Interviewer: The target is a DUF2197 domain-containing protein from Eubacterium: MKKMNSKGKYEIFCHKCGKKMQMTNGIVTEGIIRLQGKWGYFSNKDLQMHTMDLCEECYDSITTLFKYPVDVTEYISVEDDYYTLEQV

The starting nanobody, numbered sequentially, is: QVQLQESGGGLVQAGGSLRLSCAASGRTISNYDLGWYRQAPGKERELVATIDINGKTDYADSVRGRFTIARDNAKNTVYLQMNSLNPEDTAVYYCNALDVPRLSLSDDVYWGQGTQVTVSS

This is the structural model for those sequences.
Amino acid sequence: MKKMNSKGKYEIFCHKCGKKMQMTNGIVTEGIIRLQGKWGYFSNKDLQMHTMDLCEECYDSITTLFKYPVDVTEYISVEDDYYTLEQV
Amino acid sequence: QVQLQESGGGLVQAGGSLRLSCAASGRTISNYDLGWYRQAPGKERELVATIDINGKTDYADSVRGRFTIARDNAKNTVYLQMNSLNPEDTAVYYCNALDVPRLSLSDDVYWGQGTQVTVSS
Repeated sequence: MKKMNSKGKYEIFCHKCGKKMQMTNGIVTEGIIRLQGKWGYFSNKDLQMHTMDLCEECYDSITTLFKYPVDVTEYISVEDDYYTLEQV
Repeated sequence: QVQLQESGGGLVQAGGSLRLSCAASGRTISNYDLGWYRQAPGKERELVATIDINGKTDYADSVRGRFTIARDNAKNTVYLQMNSLNPEDTAVYYCNALDVPRLSLSDDVYWGQGTQVTVSS
């Protein structure tokens, strides 16, 4: 959950447990996953895009309950995913 | 991505009114949470008002009932109507935009350059 605080600082919270994610220079410095999905024509949520942020503990608590394990593939890390502008 | 340009600041007498505008370019504001912040000399930046993507508003207690935030997605602009101004409202006013649907876990916020508001007694 992305939010600006009352002092104009950018913050990210886990949607499930509400944990405020650790950040250094505008970058999250602990395990987090951002999930986004678009609902399609056959859904009651058609034309909606849902976004959620989960800390690693909350992600594991959900995905360990899955009937089928999540699919895991390797990707090449791009430095720009962790780069941000310094906040005032 | 998005550039923000504030306007409408200036010198006003106490009890007067002013309307700030923040024009966005580069992207539409429809997917952005928008806000107004202010910073007086020697003070920390503070929240003034917010308006989310659904049009829900919130205000700092110091401005509630005197200030009104509004968004016009068709004009790609956010406004701050300021009524019953007092010298304590003197500050540089900044608009911001938070990119709600962006997948990045880095800084998704954009700021304007600020506009000076000076309230004389």

Designer: Every structure and binding effect here is a computed prediction, not a measurement.

Interviewer: The first round makes L98H, S104P and L105Q in CDR3. The starting design has no reliable pose to show what these residues touch. Do they weaken binding?

Designer: Yes, predicted binding drops. The variant has no dependable pose either, so contacts offer no explanation.

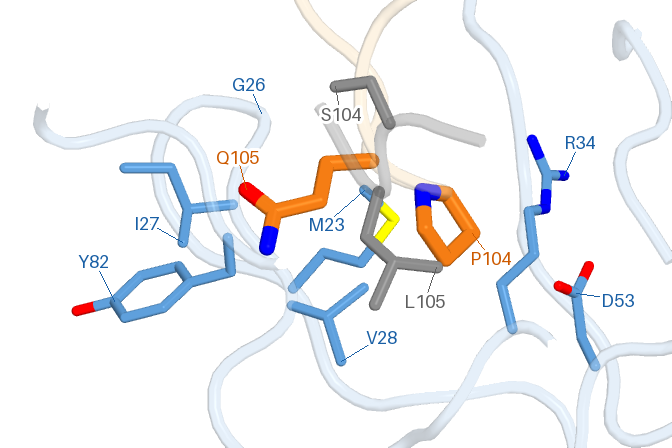
L105Q and S104P near target V28, R34 and D53, with old side chains gray, new ones orange and target residues blue. These views use one predicted model apiece and draw its polar contacts as dashes; a bond that most other predictions lack is treated as absent in the text.

Interviewer: Again from the start, is D58E in CDR2, with R102K and L105Y in CDR3, favourable?

Designer: Yes, favourable in the prediction, and this becomes the current lead. Binder Y105 packs against target I12, V28, I32 and R34, hydrogen-bonding to D53 and the R34 backbone. The binder's K102 backbone bonds to target K2 and R34, while its E58 grazes target K3. Tyrosine plausibly suits a greasy patch with a polar rim, but the three substitutions share the credit.

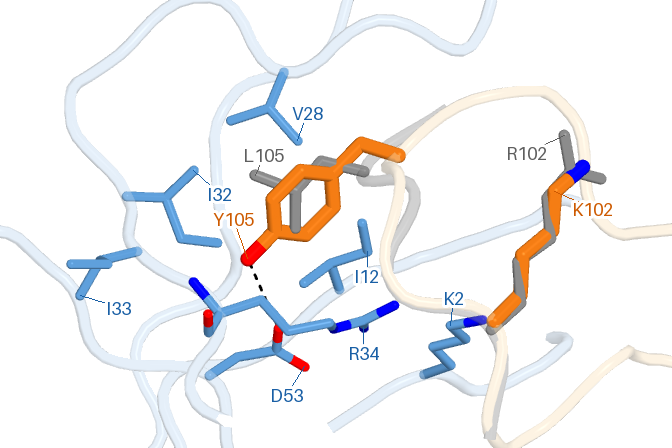
L105Y and R102K with target K2, I12, I32, R34 and D53.

Interviewer: Next come L103K, Y105P and D108S. Besides those Y105 contacts, binder L103 rests on target R34 and Q36, and binder D108 salt-bridges target K2 and hydrogen-bonds to Y10. Is my colleague right to expect poorer binding?

Designer: Yes, the prediction agrees, and no reliable pose remains. Three contacting side chains change together, so I cannot blame one.

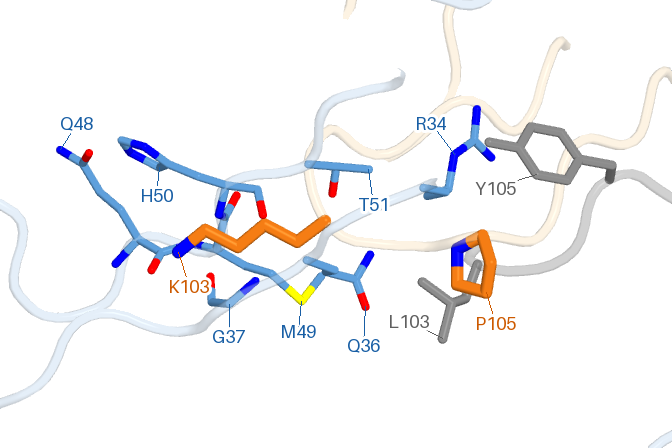
Y105P and L103K laid onto the lead's pose, near target R34 and Q36.

Interviewer: Does Y105V alone, replacing the ring on the target's I12 patch, gain or lose affinity?

Designer: It loses predicted affinity, and the pose becomes uncertain. Valine is probably too short to cover the patch, and has no hydroxyl for target D53.

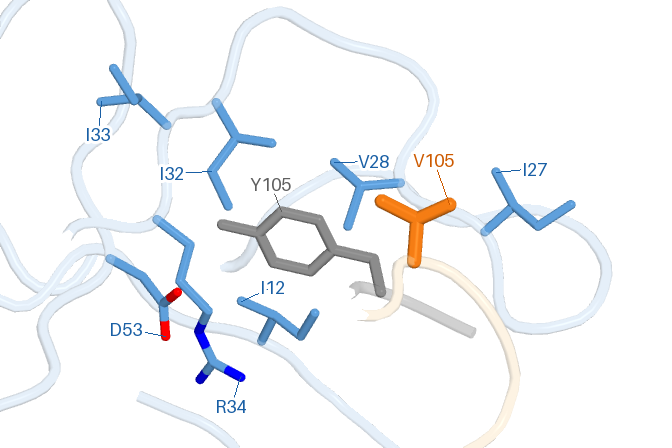
Y105V with target I12, V28, I32 and D53.

Interviewer: Does replacing that same tyrosine through Y105P alone weaken binding?

Designer: Yes, it is predicted to, again without a trustworthy pose. Proline also lacks the ring and hydroxyl, and may constrain the loop.

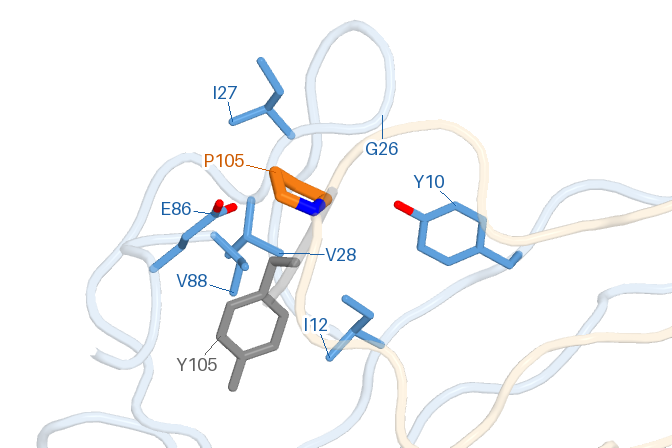
Y105P with target Y10, I12 and V28.

Interviewer: Binder P101, in CDR3, packs against target M49 and makes a backbone hydrogen bond to Q36. Is P101V favourable?

Designer: Yes, predicted binding improves greatly, making this the current lead. V101 keeps the Q36 bond and now rests against target Y82. Binder V100 and S104 gain backbone bonds to target R34 and K2 respectively, and binder N96 meets target M4. Removing proline's constraint probably lets the loop settle along the target's strands.

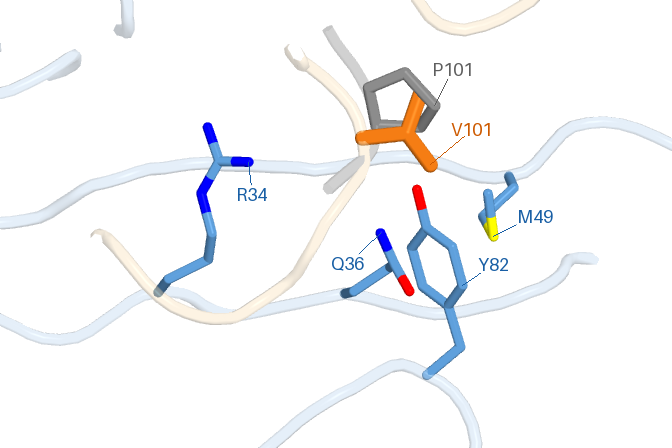
P101V with target Q36, M49 and Y82.

Interviewer: Now N96Q, L98F and D108R. Binder N96 touches target M4, L98 lies against target K2, K3, M4 and Y10, and D108 engages target K2 and Y10. Is my colleague's suspicion of poorer binding justified?

Designer: Yes, predicted binding is much poorer, with no credible pose. Larger side chains may crowd the site, and arginine could repel target K2, but these effects are not separable.

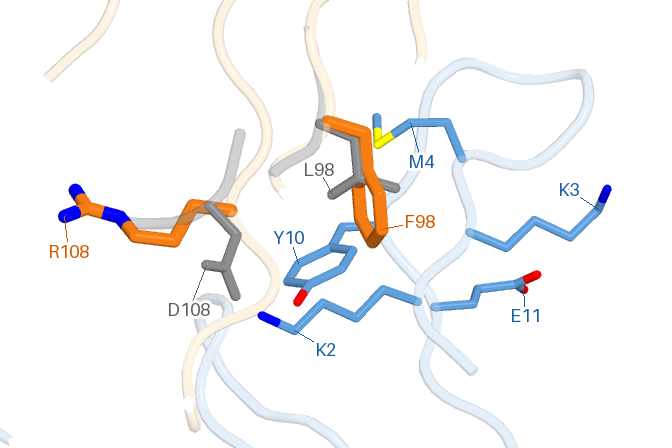
L98F and D108R laid onto the lead's pose, near target K2, M4 and Y10.

Interviewer: Does N96Y, at that contact with target M4, gain or lose affinity?

Designer: It loses a great deal of predicted affinity. Y96 still touches M4, and binder Y37 and E58 gain contacts. However, binder L47 loses its packing and backbone bond with target S6, and binder K102 its bond to target K2. The bulky ring may nudge the partners out of alignment.

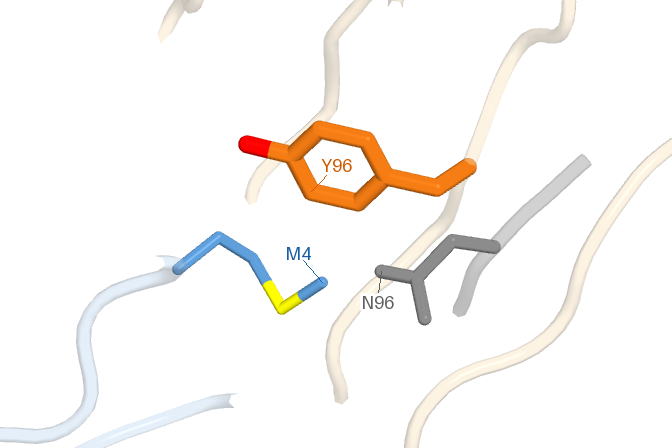
N96Y beside target M4.

Interviewer: Take V101S, Y105W and D108R, where the old residues touch target Q36 and Y82, the I12 patch, and K2 and Y10, respectively. Do they weaken binding?

Designer: Yes, sharply in the prediction, and the pose moves. S101 keeps the bond to target Q36 but leaves Y82. W105 covers much of the patch without hydrogen-bonding to target D53, and R108 has no salt bridge to target K2. Binder V100 and S104 lose their backbone bonds too. Any of the three substitutions could contribute.

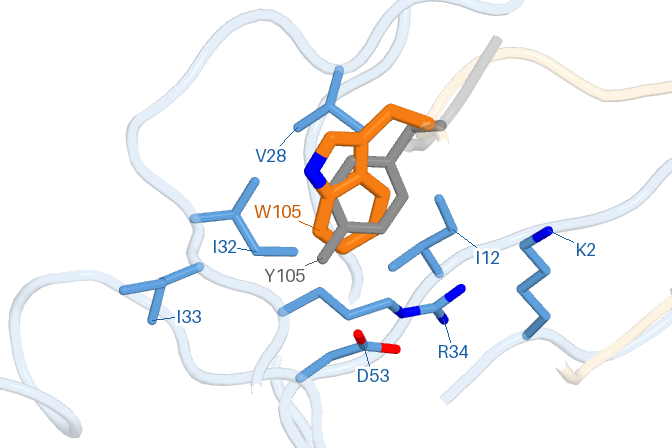
Y105W with target I12, I32, R34 and D53.

Interviewer: Binder D99 and S104 both make backbone bonds to target K2, and D99 also hydrogen-bonds to target Y82. Is combining D99H and S104K with N96Y, beside target M4, favourable?

Designer: No, it is predicted to be strongly unfavourable. H99 keeps the K2 bond and touches target E86, while K104 trades its bond for packing on target D81. The losses seen with N96Y alone recur, so that substitution may explain much of the decline.

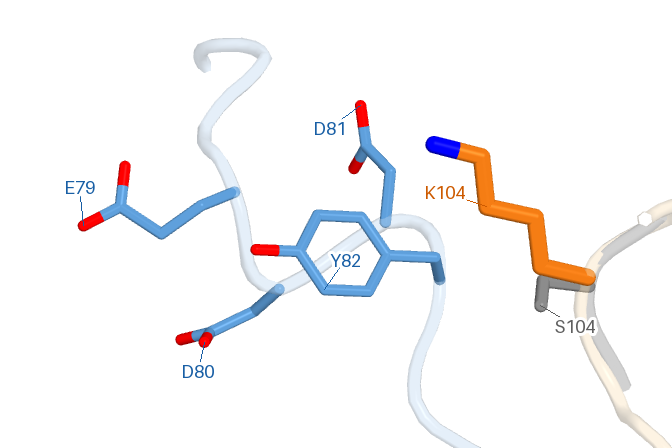
S104K with target E79, D80, D81 and Y82.

Interviewer: My colleague thinks D108W, replacing the aspartate against target K2 and Y10, gives poorer binding. Is that so?

Designer: Yes, far poorer as modelled. W108 only brushes target Y10, and the contacts that arrived with P101V at binder N96, V100 and S104 disappear. Tryptophan seems too large to settle here.

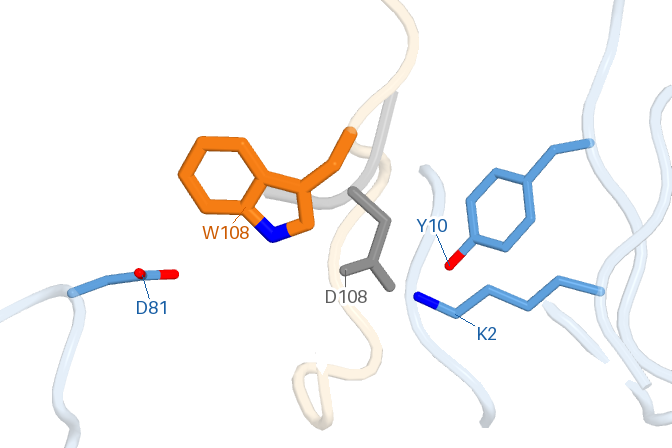
D108W with target K2, Y10 and D81.

Interviewer: With N96V, D99I and S104E, at those contacts with target M4, K2 and Y82, does the binder gain or lose affinity?

Designer: It loses predicted affinity heavily, and has no reliable pose. Glutamate near the target's acidic D81 might be unwelcome, but nothing isolates it.

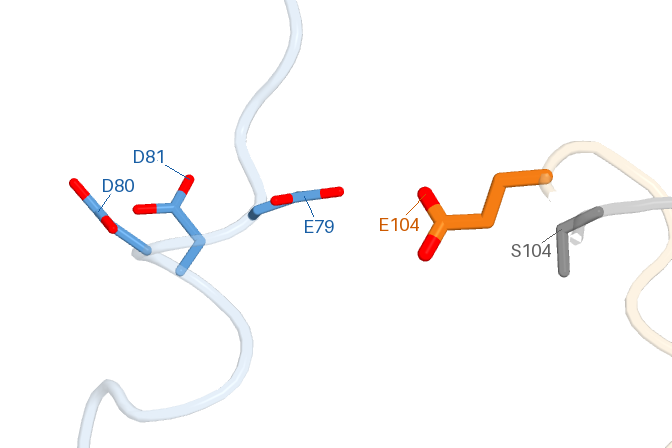
S104E near target E79, D80 and D81.

Interviewer: Does D108G, removing the side chain that meets target K2 and Y10, weaken binding?

Designer: Yes, greatly in the prediction. G108 makes no lasting contact, binder Y105 leaves target K2, and binder W111 leaves target M4. Glycine probably leaves a gap and loosens the loop.

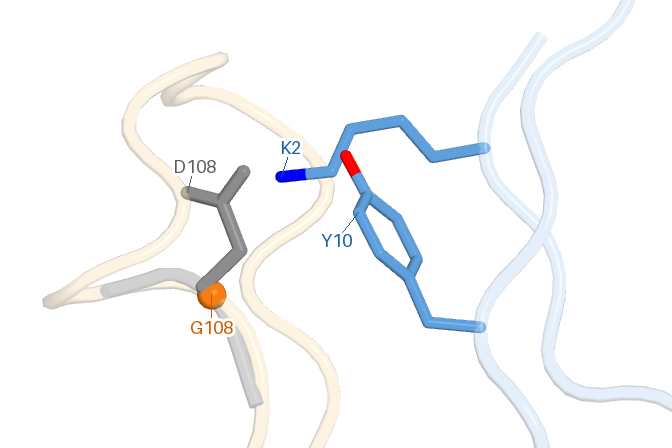
D108G with target K2 and Y10.

Interviewer: Is L98I favourable, where the leucine touches target K2, K3, M4 and Y10?

Designer: No, it is computed to be very unfavourable. I98 retains only target K3 and M4, and binder N96 loses M4. Isoleucine is the same size but branches nearer the backbone, so shape appears decisive.

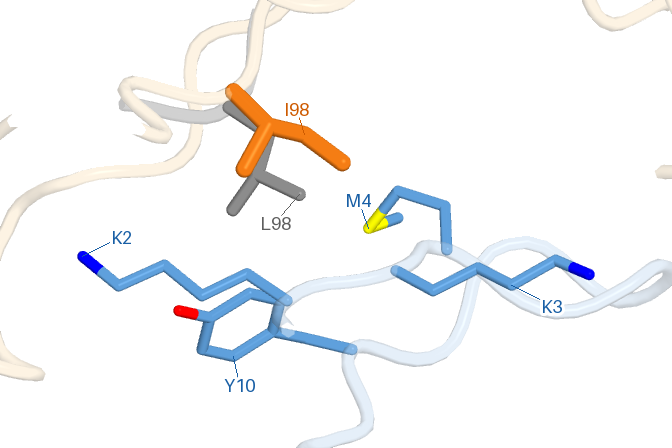
L98I with target K2, K3, M4 and Y10.

Interviewer: D108V replaces the aspartate that salt-bridges target K2 and hydrogen-bonds to Y10. Is my colleague right to expect poorer binding?

Designer: No, it is predicted to bind more strongly and becomes the current lead. V108 packs against target Y10, binder Y105 gains a backbone bond to that residue, and binder E58 salt-bridges target K3. Considering glycine and tryptophan, a compact side chain supporting Y10 seems to matter more than the charge.

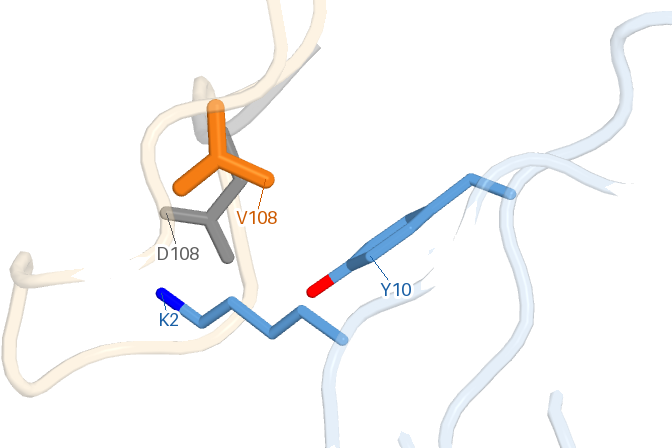
D108V with target K2 and Y10.

Interviewer: Binder D99 now shows only its backbone bond to target K2. Does D99A gain or lose affinity?

Designer: It loses much predicted affinity, and the pose becomes unreliable. Alanine could make the same backbone bond, so the contacts do not explain this. Aspartate may help shape the loop.

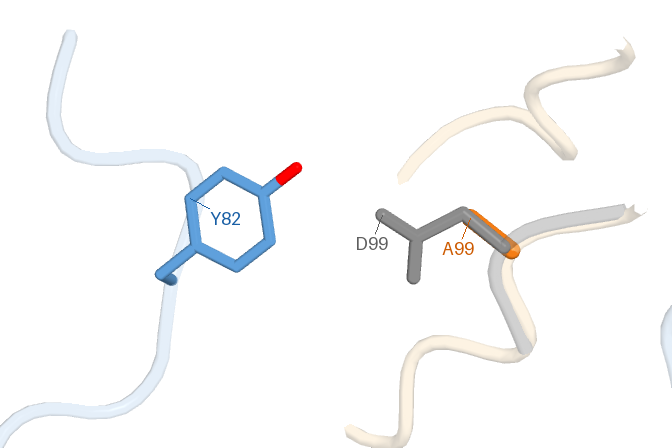
D99A laid onto the lead's pose, near target Y82.

Interviewer: Which design comes out best?

Designer: The one carrying D58E, P101V, R102K, L105Y and D108V, with a confident modelled interface and far better predicted binding than the start: QVQLQESGGGLVQAGGSLRLSCAASGRTISNYDLGWYRQAPGKERELVATIDINGKTEYADSVRGRFTIARDNAKNTVYLQMNSLNPEDTAVYYCNALDVVKLSYSDVVYWGQGTQVTVSS

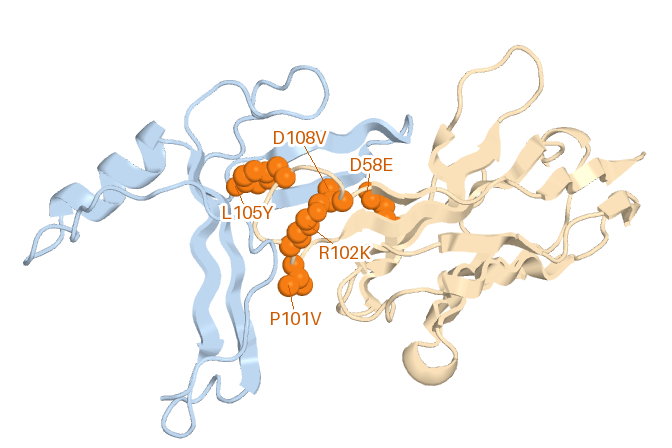
The final complex, with the target pale blue, the binder pale orange and side chains differing from the start as orange spheres.

Interviewer: What does this target want from a binder?

Designer: The predictions favor a CDR3 whose backbone bonds to target K2, R34 and Q36, with valine rather than proline at binder position 101. They favor tyrosine at 105 to cover target I12, V28 and I32 and reach D53, leucine at 98 against target M4 and Y10, and compact valine at 108 against Y10.

Around that core, binder E44, E58 and K102 pair with target K7, K3 and D81 respectively, and binder Y37 and L47 hold the target's N5 to G8 stretch, though none is tested alone.

The predictions favor keeping binder N96 and D99, and avoiding a bulky ring at 96, isoleucine at 98, valine or proline at 105, and glycine or tryptophan at 108.